# Reshaping a minibinder against a Rieske protein

The target is a Rieske (2Fe-2S) protein from Pseudomonadota.

Target sequence: MTVETTNGTWCVAVAMTDVAVDAPAACSVGQHEIAVYLVDGTYYATSNICTHASALLADGLMDGCEIECPLHNARFDIRTGEALSSPAEVDLETFMTRVVGTNVEVLIPS

Starting binder: GEEEDEEEVEELLGFAERAMRKLRRMRDPEEMIRFARVINRALLRLIARLAAAGTPHAMRLVRRLLRSMDEFNRLFVREYPEAARALQ

A model of the two together, with the target as the first chain:
């Protein structure tokens, strides 16, 4: 595993209890707006900003590992950030996650 | 502008319909409450933005969204009365 060469800072994002199946949570870490999801027992994190800025992915409709933006019918793979539908042309930024105590932390690159 | 606001309202109402269909298929009351909160938050965010603009056009759209939210909440109360108190 070569990920240990990644420079960044682990930051508290949300409490584990803030995130549930079909109920993502939003947070701000520095200048990043982040959505945190629970998929099959694993926490994932992406940018919370849908490509059109007027909608947040934490307000969206989860279906398994997909998140649908409330506007524009844009859908993304939560685990990879991959855009799955037109007109969502740009993949979401993703962040590594870990559980520390009762919190989900995200890795913010430096 | 006014055309963009109307489009966003129509998209959000379509989103709310899809979300209501998923809610009807759920069985766990705690999951239903959390999911219902997500739906209401999405509606309330657009309502707040339009209400802040305050124009007659924006307020007509606010009233449309409030009616949709009320319909959603009446369905939830009818089918899941104990859970509905946590949502309100």
């Amino acid at each position: 595993m070569t990920v240990e060469t990644t420079n960044g800072t682990w930051c508290v994002a949300v409490a584990m209890t803030d995130v549930a199946v079909d109920a993502p949570a939003a947070c701000s870490v520095g200048q990043h707006e982040i959505a945190v999801y629970l998929v099959d027992g694993t926490y994932y994190a992406t940018s919370n900003i849908c490509t059109h800025a007027s909608a947040l992915l934490a307000d969206g409709l989860m279906d398994g590992c997909e998140i649908e933006c409330p506007l524009h019918n844009a859908r993304f793979d939560i685990r990879t950030g991959e855009a799955l539908s037109s007109p969502a042309e740009v993949d979401l930024e993703t962040f590594m996650t870990r559980v520390v105590g009762t919190n989900v932390e995200v890795l913010i690159p430096s | 502008g006014e055309e963009e606001d109307e489009e966003e309202v129509e998209e959000l109402l379509g989103f709310a319909e899809r979300a209501m269909r998923k809610l009807r298929r759920m069985r766990d009351p705690e999951e239903m409450i959390r999911f219902a909160r997500v739906i209401n938050r999405a509606l309330l965010r657009l309502i707040a933005r339009l209400a802040a603009a305050g124009t007659p056009h924006a307020m007509r759209l606010v009233r449309r969204l409030l009616r949709s939210m009320d319909e959603f909440n009446r369905l939830f109360v009818r089918e899941y009365p104990e859970a509905a108190r946590a949502l309100q």

All structures and binding outcomes here are computed predictions, not measurements.

## The central patch and its polar borders

Design 1 changes the starting binder, the initial parent, from F to Q at position 15. In helix 1, F15 packs against target G60, L61 and P70. Is the variant predicted to bind less well than the parent?

Result: Yes, less well. The model cannot place it confidently. A polar amide probably covers this largely nonpolar patch poorly.

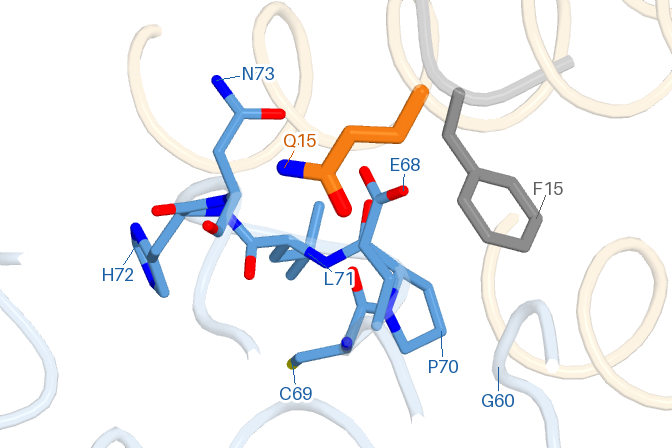
F to Q at position 15, overlaid on the parent's pose near target G60, P70 and L71, with the old side chain gray, the new one orange and target residues blue. In every panel, a dashed line is a polar contact in that particular model; the text goes by what most predictions agree on, which may be fewer bonds.

Design 2 changes R to N at position 45, in helix 2. R45 lies against target L56 and forms a salt bridge with D59. Is predicted binding up, down or flat?

Result: Down, with no dependable pose. Asparagine likely lacks both the reach and the charge to serve these partners.

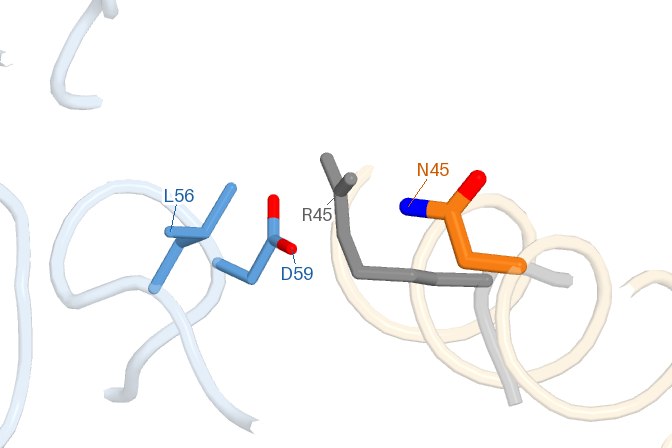
R to N at position 45, overlaid on the parent's pose beside target L56 and D59.

Design 3 changes F to H at position 35, V to A at 38 and R to H at 45. These helix 2 residues touch target L61, A23 and D59, and L56 and D59, respectively. How would it fare against the parent?

Result: Likely worse, and its placement is uncertain. Reduced nonpolar packing and a weakened charge pair are plausible causes, but cannot be separated.

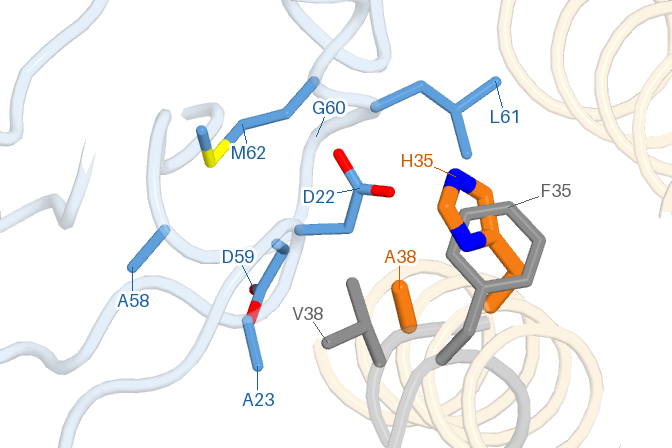
V to A at position 38 and F to H at 35, near target A23, D59 and L61.

Design 4 changes R to Y at position 18, in helix 1. R18 makes a salt bridge with target E68 and a hydrogen bond with N73. Would you expect this to help binding?

Result: No, it should hinder it. No reliable pose emerges. Tyrosine can hydrogen bond, but probably cannot replace the positive charge facing E68.

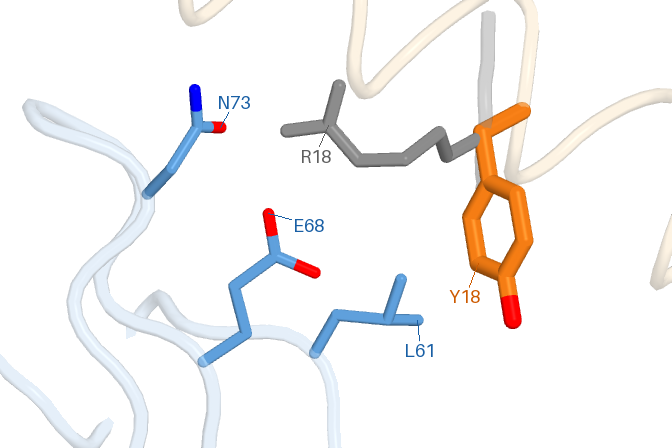
R to Y at position 18, overlaid on the parent's pose near target E68 and N73.

Design 5 changes E to K at position 8, E to L at 11 and R to A at 45. E8 hydrogen bonds to target S54 and touches L71, E11 hydrogen bonds to H72, and R45 meets L56 and D59. Is weaker binding predicted?

Result: Yes, and the docking is uncertain. Leucine's side chain cannot hydrogen bond and alanine cannot form a salt bridge, so several losses may contribute.

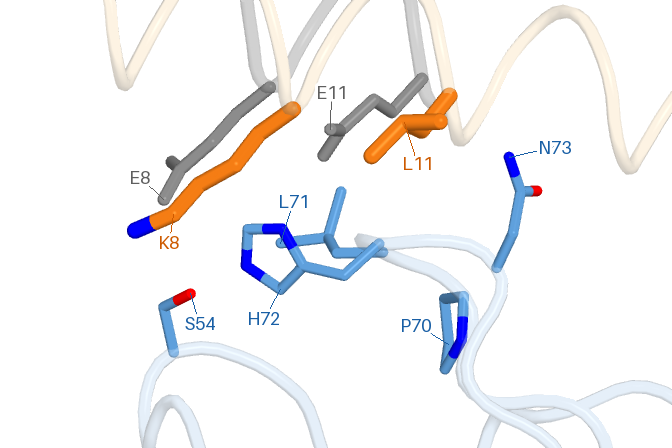
E to L at position 11 and E to K at 8, overlaid on the parent's pose near target S54, L71 and H72.

Design 6 changes F to W at position 15, where the parent's ring rests on target G60, L61 and P70. Does predicted binding rise, fall or hold?

Result: It falls, leaving no trustworthy pose. Since both glutamine and the larger tryptophan lose ground, this site seems to select for shape as well as nonpolar character.

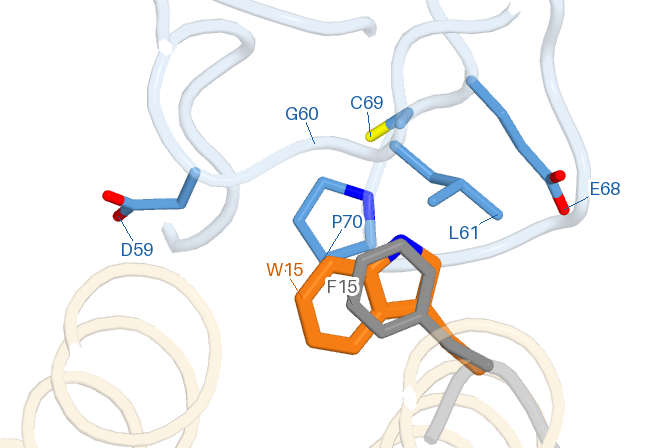
F to W at position 15, near target G60, L61 and P70.

Design 7 changes R to Q at position 18, M to N at 26 and R to G at 34. R18 engages target E68 and N73, loop residue M26 touches D22, and R34 lies against A20 and A23. How would this compare with the parent?

Result: Likely worse, with the binding arrangement unresolved. Losing the charge at 18 fits design 4, though glycine may also loosen helix 2.

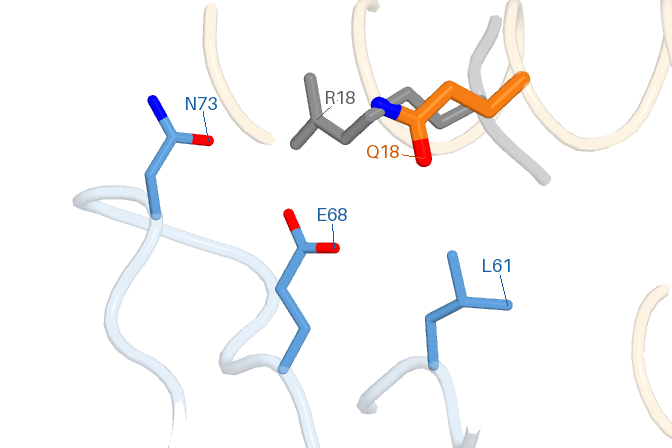
R to Q at position 18, overlaid on the parent's pose near target E68 and N73.

## The target's P70–L71 loop and its neighbors

Design 8 changes L to F at position 12, in helix 1. L12 only grazes target P70 and L71. Would you expect this to help binding?

Result: Yes, it should help, and this design becomes the parent. F12 still only brushes those residues, but binder F15 now reaches target E68 and binder A42 meets P70. The larger ring may act indirectly by adjusting how the helices sit.

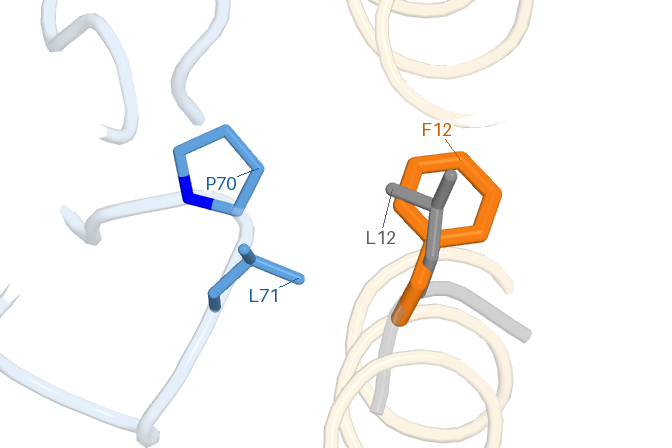
L to F at position 12, beside target P70 and L71.

Design 9 changes R to P at position 18, the partner of target E68 and N73. Is the variant predicted to bind less well than the parent?

Result: Yes, far less well, and it cannot be placed with confidence. Like the other replacements here, proline removes the charge, and it probably distorts helix 1 too.

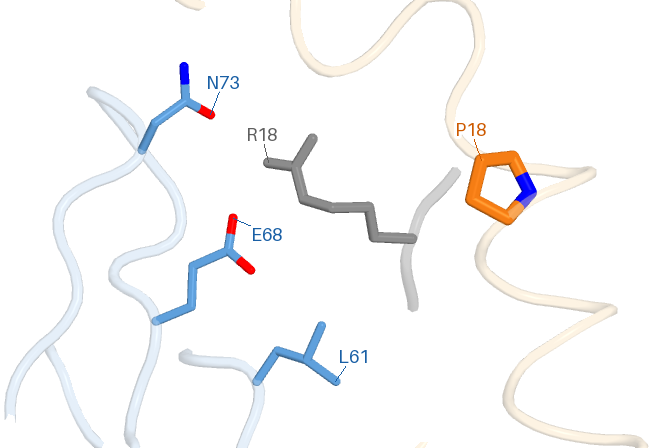
R to P at position 18, overlaid on the parent's pose near target E68 and N73.

Design 10 changes F to R at position 15, V to K at 38 and I to K at 39. F15 covers target G60, L61 and E68 through P70, V38 touches A23 and D59, and I39 skims D59. Is predicted binding up, down or flat?

Result: Sharply down, with no convincing pose. Despite the acidic target residues nearby, burying long charged side chains in place of nonpolar ones is probably costly.

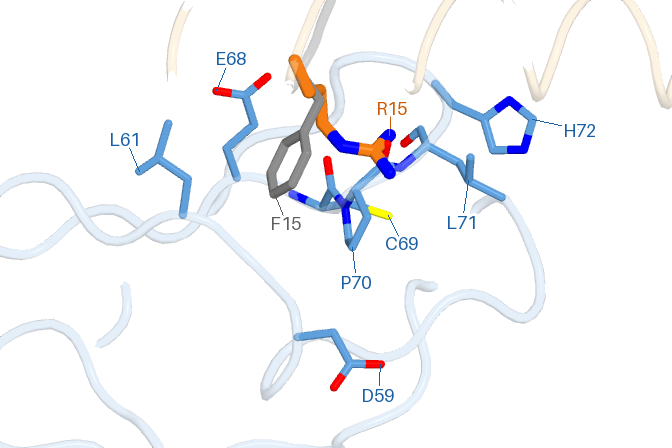
F to R at position 15, overlaid on the parent's pose near target L61, E68 and P70.

Design 11 changes R to E at position 45, which contacts target L56 and pairs with D59. How would the binder fare relative to the parent?

Result: Likely much worse, and its position is uncertain. Glutamate would be expected to repel D59, consistent with every replacement tried here giving up a useful positive charge.

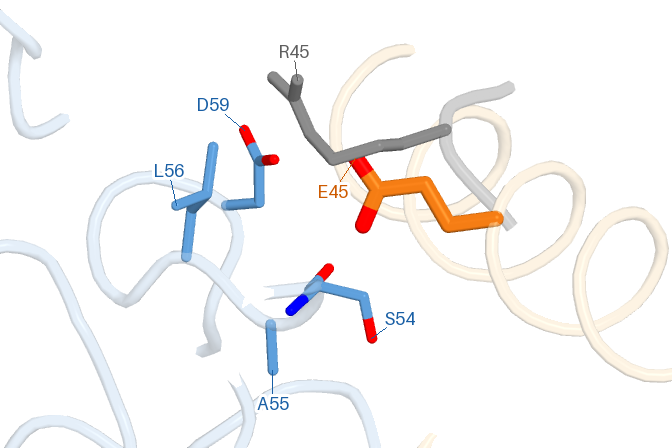
R to E at position 45, near target L56 and D59.

Design 12 changes E to W at position 8, F to Q at 15 and A to K at 42. E8 touches target L71, F15 covers the patch around L61 and P70, and A42 sits against D59 and P70. Would you expect this to help binding?

Result: No, it should hinder it greatly. The model finds no secure placement. Q15 was already unfavorable alone, and the bulkier residues at 8 and 42 may add crowding.

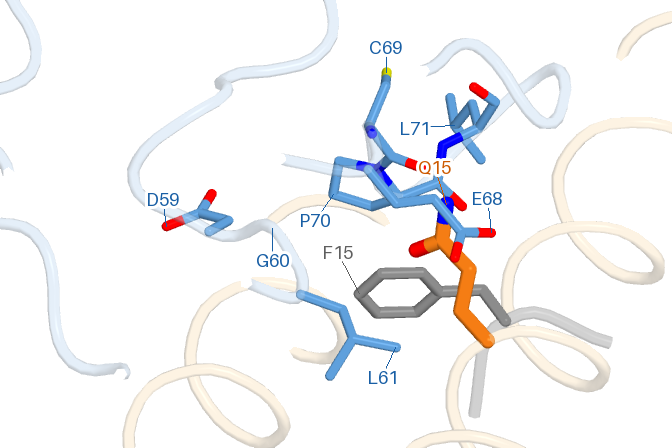
F to Q at position 15, overlaid on the parent's pose near target G60, L61 and P70.

Design 13 changes L to F at position 46, in helix 2. L46 makes no consistent contact with the target. Is weaker binding predicted?

Result: No, it is predicted to bind far better, and becomes the parent. F46 reaches target L71, and F12 now packs properly against P70 and L71. Binder R45 adds packing against D59, while A42 loses P70. The two rings likely enclose the exposed leucine from both helices, burying more nonpolar surface.

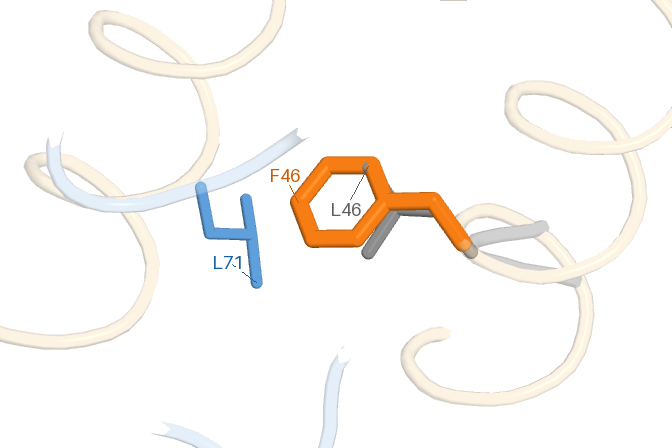
L to F at position 46, beside target L71.

## The H72 edge and outlying positions

Design 14 changes E to Q at position 11, L to Y at 43 and M to F at 69. E11 packs against target H72 and hydrogen bonds to its backbone and side chain. Binder L43 and M69 have no lasting target contact. Does predicted binding rise, fall or hold?

Result: It rises, and this design becomes the parent. Q11 keeps the packing and backbone bond but loses the side-chain bond, while Y43 and F69 stay off the target. Binder K22 gains packing against target D22, M26 loses it, and R18 drops its bond to N73. These contacts do not explain the gain, and no single change can be credited.

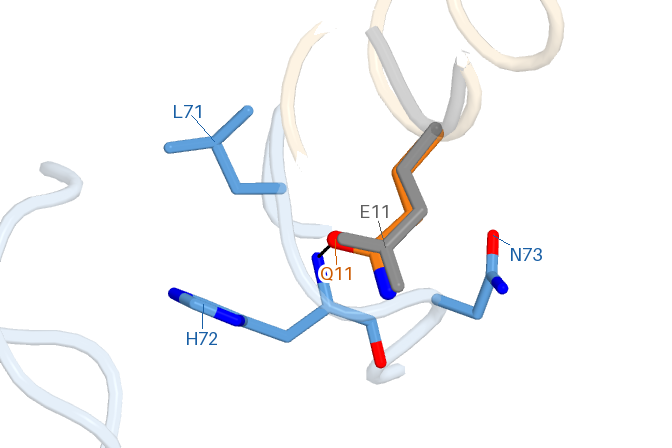
E to Q at position 11, near target L71, H72 and N73.

Design 15 changes E to R at position 7, R to Q at 37 and E to R at 79, one in each helix. None steadily touches the target. How would it fare against the parent?

Result: Likely on par, so the parent stays. Binder R34 gains a hydrogen bond to the backbone of target T17, but the new residues remain out of contact, which probably explains the tolerance.

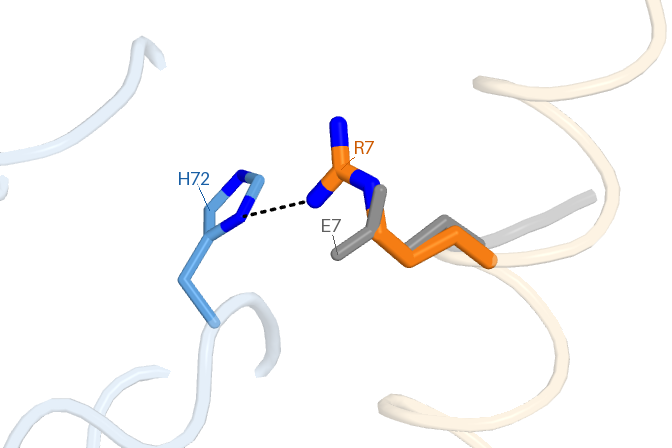
E to R at position 7, with target H72.

Design 16 changes E to R at position 4, at the start of helix 1. E4 has no regular target contact. Would you expect this to help binding?

Result: No, predicted binding seems unaffected, and the change is not kept. R4 only brushes target H52 and H72, probably too lightly to matter.

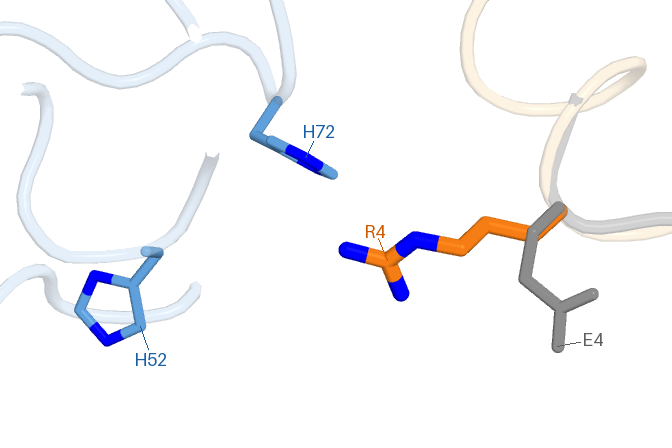
E to R at position 4, near target H52 and H72.

## What this target wants from a binder

Design 14 is the best overall, with a confidently modelled interface and far better predicted binding than the start. It carries Q11, F12, Y43, F46 and F69.

Final binder: GEEEDEEEVEQFLGFAERAMRKLRRMRDPEEMIRFARVINRAYLRFIARLAAAGTPHAMRLVRRLLRSFDEFNRLFVREYPEAARALQ

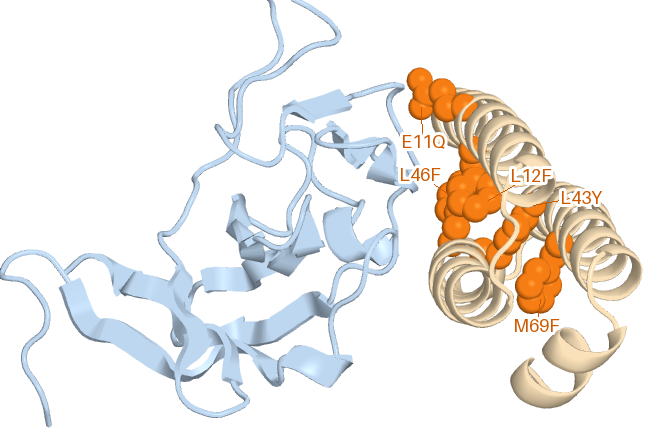
The final complex, with the target pale blue, the binder pale orange and side chains that differ from the start as orange spheres.

The predictions favor a nonpolar center: phenylalanine at binder position 15 over target G60, L61 and P70, and phenylalanines at 12 and 46 around L71. Binder F35, V38 and A42 extend the packing over target L61, A23 and D59, though they were changed only in combinations.

Around this center, the predictions favor positive side chains facing target acids, especially R18 with E68 and R45 with D59. In the final model, binder K22 also pairs with target D22 and R41 with D59, though neither was varied. At position 11, both glutamate and glutamine can hydrogen bond to the backbone of target H72.

The predictions argue against polar or oversized residues at 15, loss or reversal of charge at 18 and 45, and proline within helix 1. They also disfavor the combinations that put lysine at 38, 39 or 42, and show little benefit from altering charges away from the interface.